User: The target is large ribosomal subunit protein eL20 from the TACK group: MEVKEFLVEGEVRLKDGWKKFKVKRRGIKEEDVKEKVYSDMGGRFKVKRSAVKIYKVQALEGEEVVEDAA

The starting nanobody, numbered sequentially: QVQLVESGGGSVQAGGSLRLSCAASGRTSSIKAMAWFRQAPGKERENVAVIDYVFDFSYYAESVKGRFTISRDNAKNTVYLQMNSLKPEDTAVYYCAATVRGDAPLFDPDEADYWGQGTQVTVSS

Folding the sequences together gives this model.
């Protein structure tokens, strides 16, 4: 099993409205990373899962750092 | 240990602007959020704005939405509060706060681990 970095985009509902977020999280698969974001949001902001919308989860296969093409 | 030092307070006419700064020093890499609170005479200290480091967004009290902007400069470990369209009701001592706890979004004063000494903002009509 291989740990990957994922880019997670979404919104969370707080008292002053919806807040967009775009964060990187490490995990094995998309479902694991989504659950981690839901759990972090609930623990940090005391919000229900329905207050969190995840629009996009994208595995970063190592963003290509093109320093010198070889 | 984190130390917070506020600056930028002063007196301004209603409708004016001020920019507060909060410089953090010490073990700043552990900070999970920073916030501005304010306390007017005879009132409780209240949240003004929060910048969350875990999810990288900002929160504003309803009374300051659209007028105040919180921002940060990570290279300087400094958080700013740009205050526009100031009103006499904004007169208070403004405090910078930081938390290092992952379950503390810093919406309430009890969630702050560190406080600055405060800077006075006075808005005259």
């Amino acid at each position: 099993m291989e740990v990957k970095e994922f880019l997670v985009e979404g919104e969370v509902r707080l008292k002053d409205g919806w807040k967009k977020f775009k964060v990187k999280r490490r995990g094995i698969k998309e479902e694991d990373v989504k659950e981690k974001v839901y759990s972090d949001m609930g623990g940090r902001f005391k919000v229900k899962r329905s207050a969190v919308k995840i629009y996009k989860v994208q595995a970063l296969e190592g963003e290509e750092v093109v320093e010198d093409a070889a | 240990q984190v130390q917070l030092v506020e600056s930028g307070g002063g007196s301004v006419q209603a409708g004016g602007s001020l920019r507060l700064s909060c410089a953090a020093s010490g073990r700043t890499s552990s900070i999970k959020a920073m916030a501005w609170f304010r306390q007017a005479p005879g009132k409780e200290r209240e949240n003004v704005a929060v910048i969350d480091y875990v999810f990288d967004f900002s929160y504003y009290a309803e009374s300051v939405k659209g007028r105040f902007t919180i921002s940060r400069d990570n290279a300087k470990n400094t958080v700013y509060l740009q205050m526009n369209s100031l009103k006499p009701e904004d007169t208070a001592v403004y405090y910078c706060a930081a938390t290092v706890r992952g379950d503390a979004p810093l919406f309430d004063p009890d969630e702050a681990d560190y406080w600055g000494q405060g800077t006075q903002v006075t808005v005259s009509s």

All structures and binding changes here are a computational model's predictions, not measurements.

What is the verdict on F57M+D103Y in the binder: a help, a hindrance, or neither?

Reply: A large predicted hindrance, with no reliable binding pose. The binder's F57, in CDR2, lies against target V12, L14, K19 and F45, while D103 in CDR3 only grazes the target. Flexible methionine may fill that greasy patch less well than a ring, though the tyrosine could also contribute. The starting sequence remains the working design.

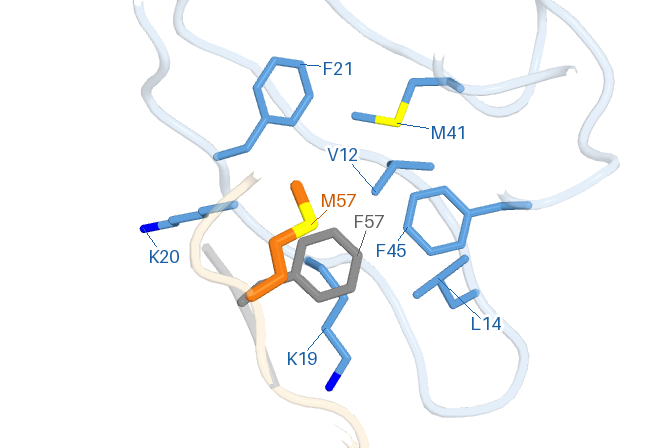
F57M overlaid on the earlier pose near target V12, L14 and F45, with the old side chain gray, the new one orange and target residues blue. Dashes in these pictures mark polar contacts in a single prediction; only those that persist from model to model count as bonds in the text.

User: What is the expected effect of D52N+D103G+P105S?

Reply: It is expected to diminish binding greatly, and the model cannot place the mutant confidently. Binder D52 in CDR2 forms a salt bridge with target R44, and P105 in CDR3 rests on R44 and F45. Neutral asparagine cannot keep the charge pairing, which is one plausible cause.

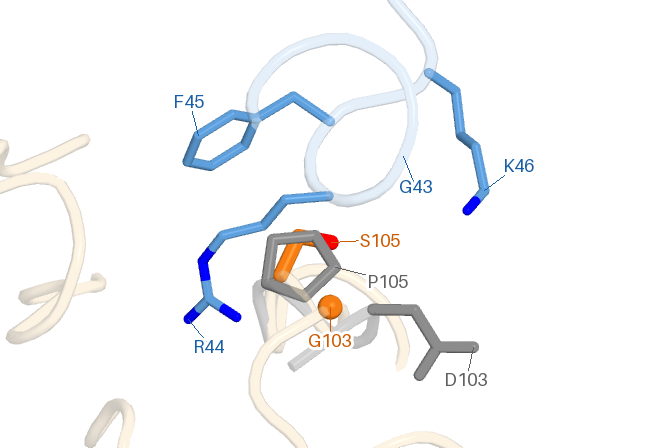
P105S and D103G overlaid on the earlier pose near target G43, R44, F45 and K46.

User: Would D52I+Y59R+F107H compromise the binder's hold?

Reply: Yes, severely, in the prediction, and no dependable pose emerges. Isoleucine removes the charge facing target R44, and histidine alters the CDR3 ring touching target F45. Binder Y59 in CDR2 leans on target K15 and D16, where arginine might be repelled by the lysine.

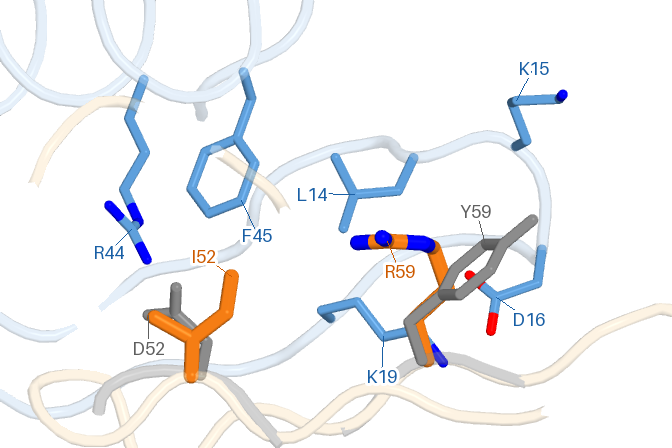
Y59R and D52I overlaid on the earlier pose near target K15, D16 and R44.

User: Summarise the binding consequence of D52E+S58R+Y59M.

Reply: Reduced predicted binding, with an uncertain pose. Glutamate keeps the charge but may be too long for the bridge to target R44. Binder S58 makes a backbone hydrogen bond to target K19, so arginine there could bring like charges together. Methionine also removes the ring beside target K15 and D16.

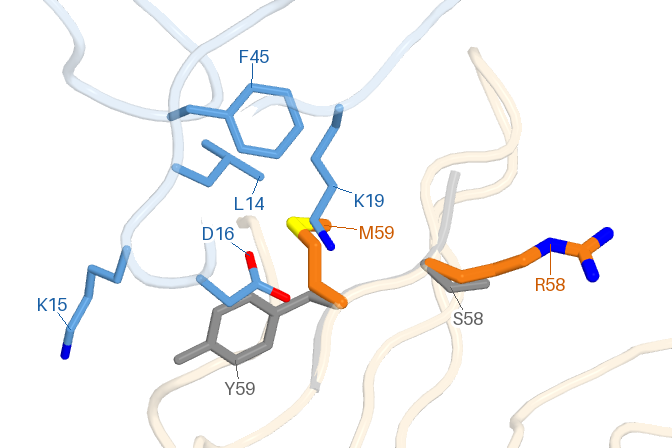
Y59M and S58R overlaid on the earlier pose near target K15, D16 and K19.

User: Would S58A+G102F be a step backward?

Reply: No, a predicted step forward, and it becomes the working design. Binder A58 keeps the bond to target K19, which needs only the backbone. In CDR3, F102 retains glycine's backbone bond to target R44 and adds packing against D40, G43 and R44, although binder R101 loses its own bond to R44. The extra buried surface may explain the gain, but neither mutation is tested alone.

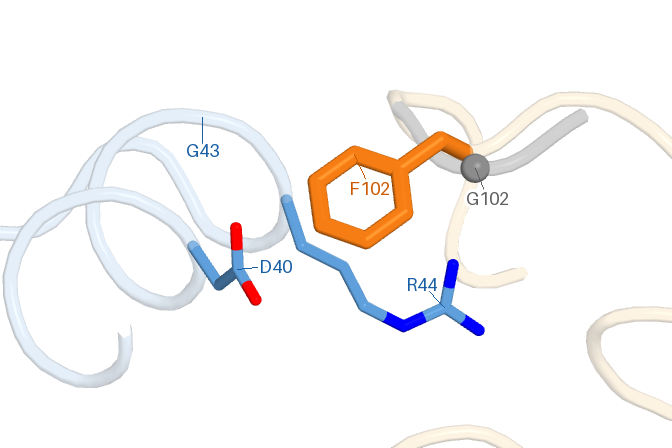
G102F beside target D40, G43 and R44.

User: Does V54R+F57Q+D103W help or hinder?

Reply: It is predicted to hinder greatly, leaving no trustworthy pose. Binder V54 in CDR2 touches target R44 and bonds through its backbone to R25, so arginine would sit between positive charges. Glutamine puts a polar group on the greasy patch under F57, and tryptophan adds bulk at the edge of the site.

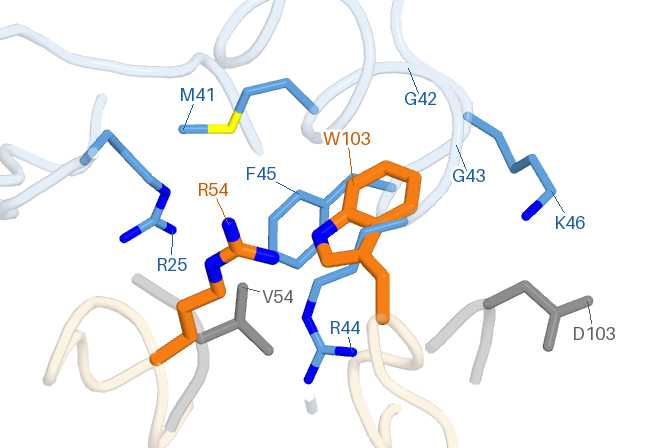
D103W and V54R overlaid on the earlier pose near target R25, R44 and K46.

User: In short, what should F55L+F102Y do to binding?

Reply: It is expected to weaken it sharply, and the pose is unresolved. Binder F55 in CDR2 nestles among target F21, D40, M41, R44 and F45, and leucine may be too small to cover them. Tyrosine adds only a hydroxyl to the ring beside target D40, G43 and R44, but its share is unknown.

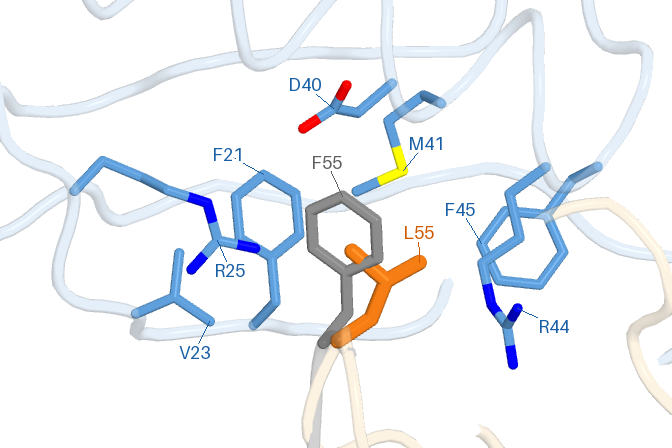
F55L overlaid on the earlier pose near target F21, M41, R44 and F45.

User: Is D52K+Y59W+F107M likely to loosen the hold?

Reply: Yes, drastically, according to the model, which finds no convincing pose. Lysine turns the partner of target R44 into a like charge, the most obvious liability. The binder's rings touching target D16 and F45 change too.

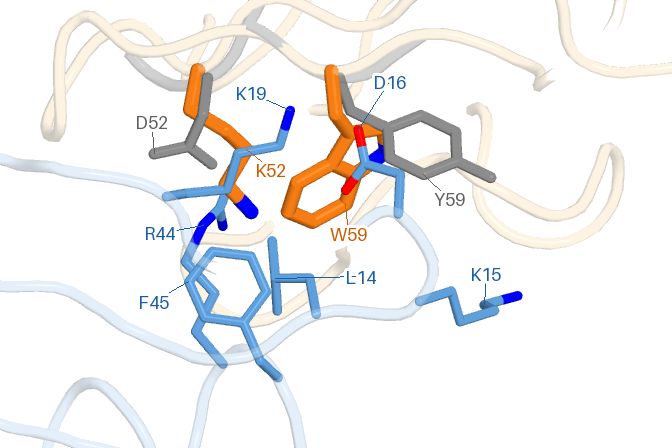
Y59W and D52K overlaid on the earlier pose near target K15, D16 and R44.

User: How would you sum up F55W+F102H+P105S?

Reply: Enhanced predicted binding, so this is now the working design. Binder W55 keeps target F21, M41 and F45, and trades D40 and R44 for V23, R25 and V37. H102 gives up the packing of F102 but keeps the backbone bond to target R44. S105 still touches target F45, and binder F107 gains target L14. The larger ring reaching more hydrophobic surface is a plausible reason, though the mutations arrive together.

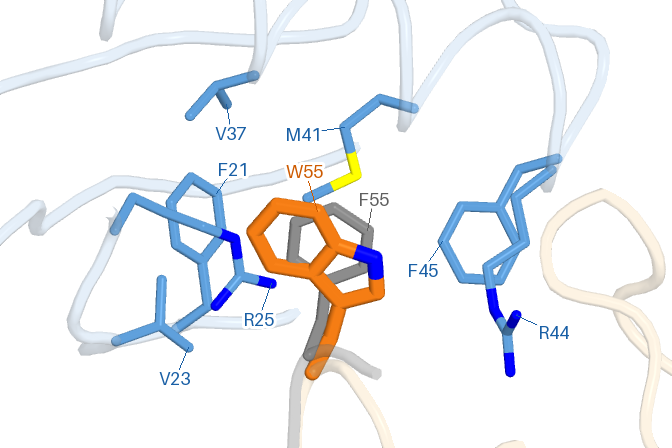
F55W among target F21, V23, R25, V37, M41 and F45.

User: Is W55F+D56G+H102R a step backward?

Reply: Yes, predicted binding worsens. Binder F55 returns to target D40 and R44 and loses R25 and V37, while F107 loses target L14. R102 gains a salt bridge with target D40 but comes close to the positive R25, which may offset it. Position 56 has no stable contact either way. The result fits a preference for tryptophan at 55 without proving it.

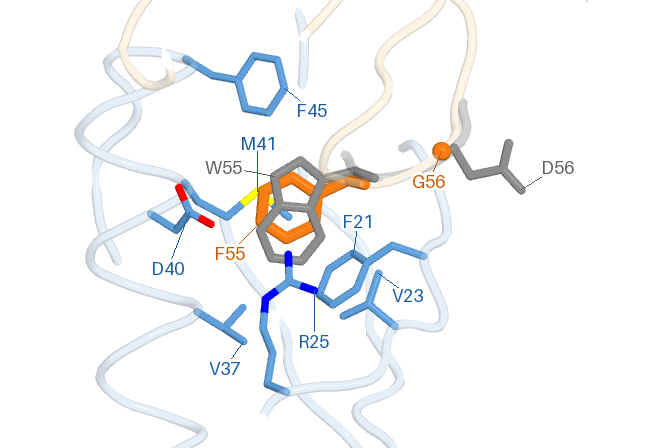
W55F and D56G, with target F21, V23, R25, V37 and M41.

User: Your verdict on L106G+F107D: help, hindrance, or neither?

Reply: A predicted help, and it is carried forward as the working design. Binder D107 exchanges packing on target L14 and F45 for a salt bridge with K15. Framework N47 also gains a hydrogen bond to that lysine. Binder D52 now touches target F45 and F57 reaches F21, while Y59 leaves D16 and S105 leaves F45. Pairing with K15 probably matters, although G106, which like the leucine has no lasting contact, may help the loop rearrange.

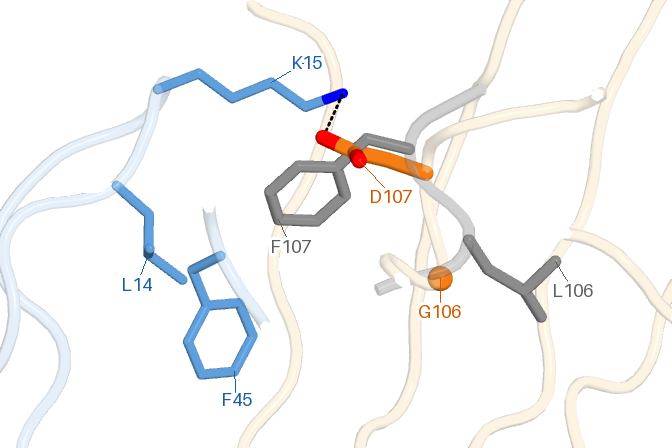
F107D and L106G near target L14, K15 and F45.

User: What effect is expected from V54E+F57Q?

Reply: A large expected loss of binding, with no secure pose. Glutamate might seem suited to target R25 and R44, which flank binder V54. But glutamine removes the ring covering target V12, L14, K19, F21 and F45, and that could overwhelm any benefit.

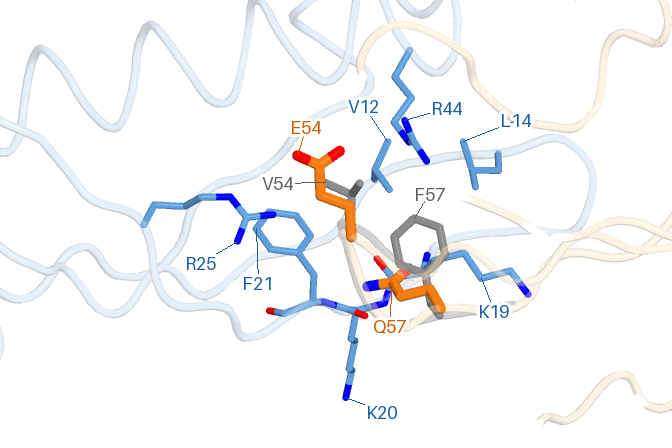
F57Q and V54E overlaid on the earlier pose near target V12, L14, F21, R25 and R44.

User: Would F57N+D103K compromise the hold?

Reply: Yes, the modelled hold weakens greatly and the placement is unreliable. Small, polar asparagine is probably a poor cover for the patch under binder F57. Binder D103 now makes a backbone bond to target K46, where a lysine could add repulsion.

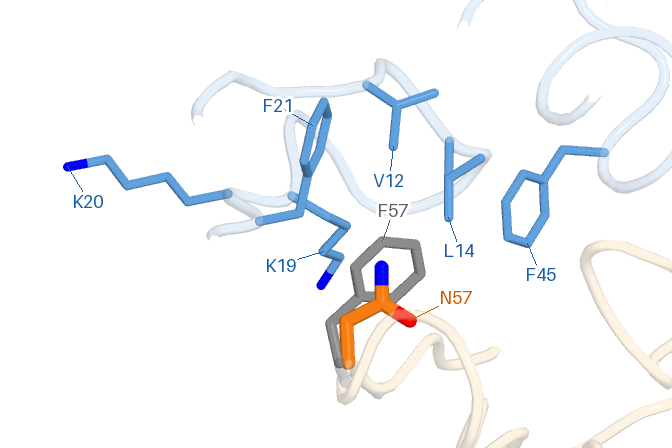
F57N overlaid on the earlier pose near target V12, L14, F21 and F45.

User: Summarise what V54Y+S105W means for binding.

Reply: Greatly reduced predicted binding, despite new contacts. Binder Y54 keeps the backbone bond to target R25, packs against R25 and D40 and hydrogen bonds to D40, but leaves R44. W105 swaps serine's hydrogen bond to the target R44 backbone for contact with F45, which binder D52 loses. Giving up the close fit around R44 may cost more than the bulky rings gain.

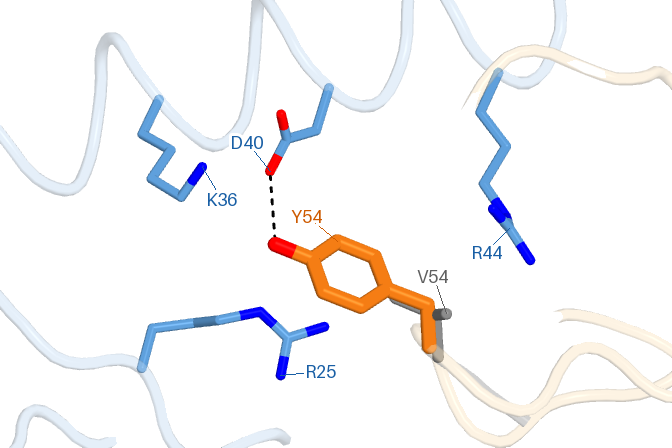
V54Y near target R25, D40 and R44.

User: Would D52S+Y59F set the binder back?

Reply: Yes, a long way in the prediction, with no clear pose. Binder Y59 now lies against target L14, K15 and F45, and phenylalanine preserves its ring. That makes serine the likelier cause, since it cannot form D52's salt bridge with target R44.

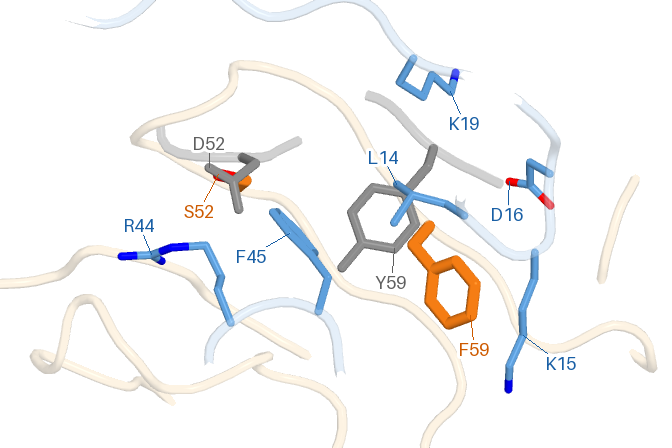
Y59F and D52S overlaid on the earlier pose near target L14, K15, R44 and F45.

User: Is W55E+A58T a help or a hindrance?

Reply: A major predicted hindrance, without a credible pose. Glutamate puts a charge where binder W55 covers target F21, V23, V37, M41 and F45, and burying it there is probably costly even with R25 nearby. Threonine could in principle keep the backbone bond to target K19.

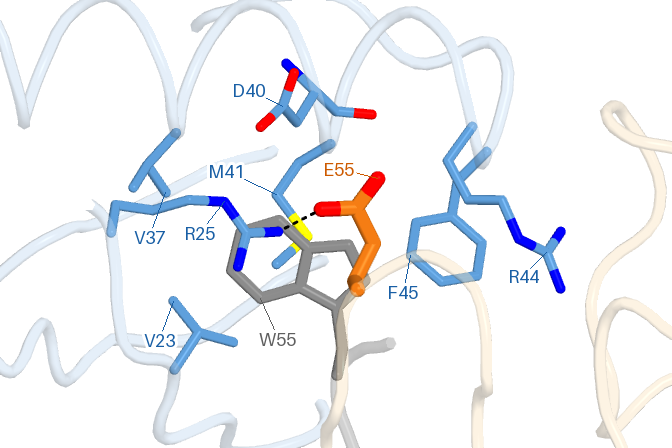
W55E near target V23, R25, V37, M41 and F45.

User: Briefly, what do you expect of D52G+Y59F?

Reply: It is expected to diminish binding greatly, and the pose is again doubtful. Glycine removes the side chain that pairs with target R44 and touches F45. Because this mutant shares Y59F with the serine version, a role for the tyrosine hydroxyl cannot be excluded.

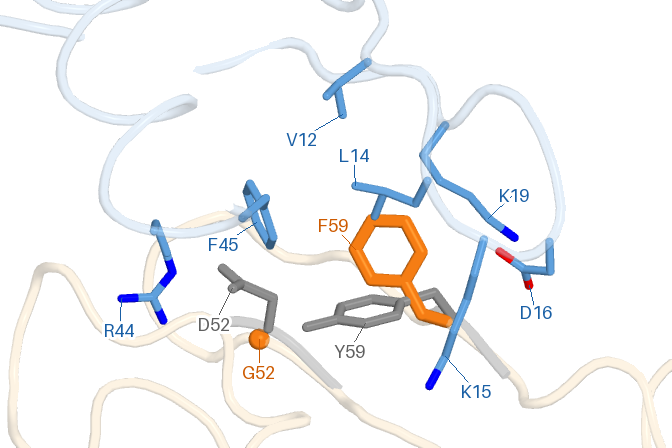
Y59F and D52G overlaid on the earlier pose near target L14, K15, R44 and F45.

User: Would K32W+Y59T+S105V weaken the grip?

Reply: Yes, the predicted grip is much weaker. In CDR1, W32 keeps its backbone bond to target R44 and adds packing there. However, T59 touches target D16 instead of L14, K15 and F45, and V105 lacks the hydroxyl that bonded to the R44 backbone. Binder N47, V54 and K65 also lose contacts, and the gains by F57 on target M41 and A104 on R44 apparently do not compensate.

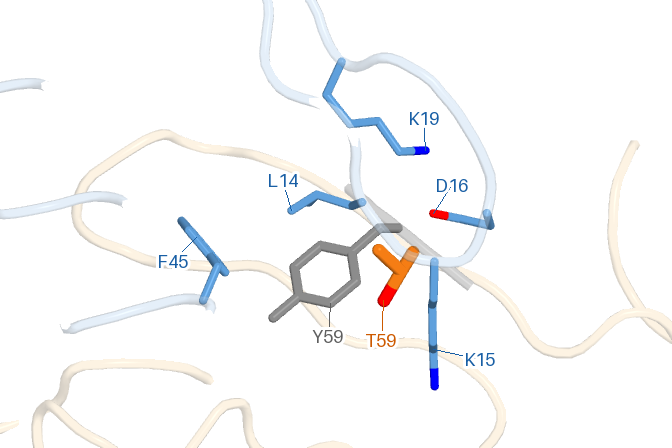
Y59T near target L14, K15, D16 and F45.

User: Sum up the consequence of D52S+R101S+D107S.

Reply: Much reduced predicted binding, with no settled pose. Binder R101 only brushes target R44, but the serines at 52 and 107 remove the salt bridges to target R44 and K15, which probably explains the loss.

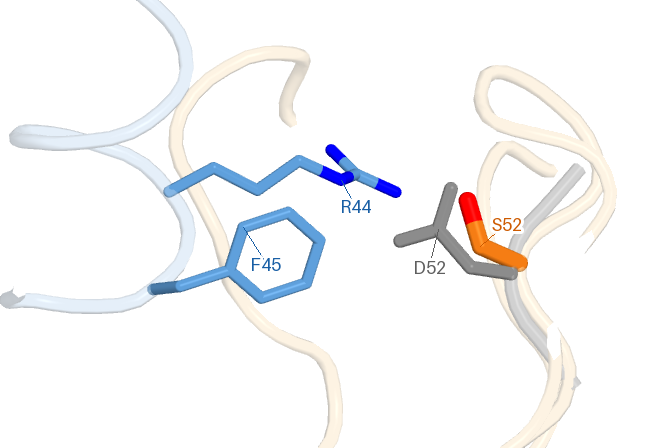
D52S overlaid on the earlier pose near target R44 and F45.

User: Which design is best overall?

Reply: The working design carrying F55W+S58A+G102H+P105S+L106G+F107D. It is predicted to bind far better than the start, with a confidently modelled interface.

Its sequence is: QVQLVESGGGSVQAGGSLRLSCAASGRTSSIKAMAWFRQAPGKERENVAVIDYVWDFAYYAESVKGRFTISRDNAKNTVYLQMNSLKPEDTAVYYCAATVRHDASGDDPDEADYWGQGTQVTVSS

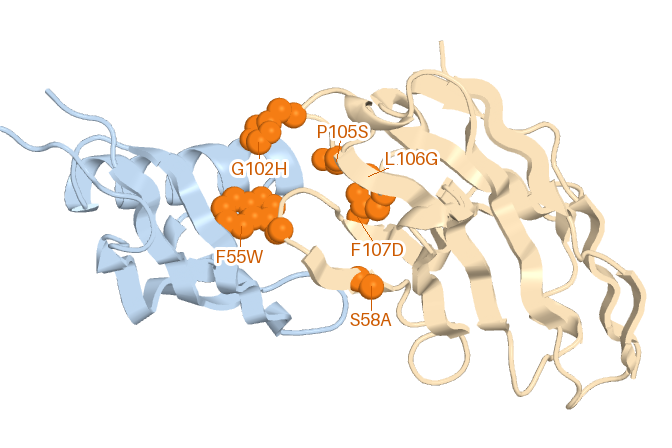
The whole final complex, with the target pale blue, the binder pale orange and the side chains that differ from the start as orange spheres.

User: What does this target want from a binder?

Reply: The predictions favor an aromatic CDR2 with acidic partners for the target's basic residues, though every mutant combines mutations, so individual roles are inferred. Binder W55 covers target F21, V23, V37, M41 and F45, F57 covers V12, L14, F21 and F45, and Y59 lies on L14, K15 and F45. Aspartate at binder 52 pairs with target R44, and aspartate at 107 with K15, supported by N47.

Around target R44, the predictions favor a compact valine at binder 54, a serine hydroxyl at 105, and backbone bonds from 32 and 102. Alanine suffices at 58, whose backbone meets target K19, while framework Y60 and K65 hold target D16.

They disfavor replacing D52, even with glutamate, putting smaller or polar side chains at 55 and 57, and removing the ring at 59. Added bulk at 54 and 105, and positive charges beside the target's arginines and lysines, also appear only in mutants predicted to bind less well.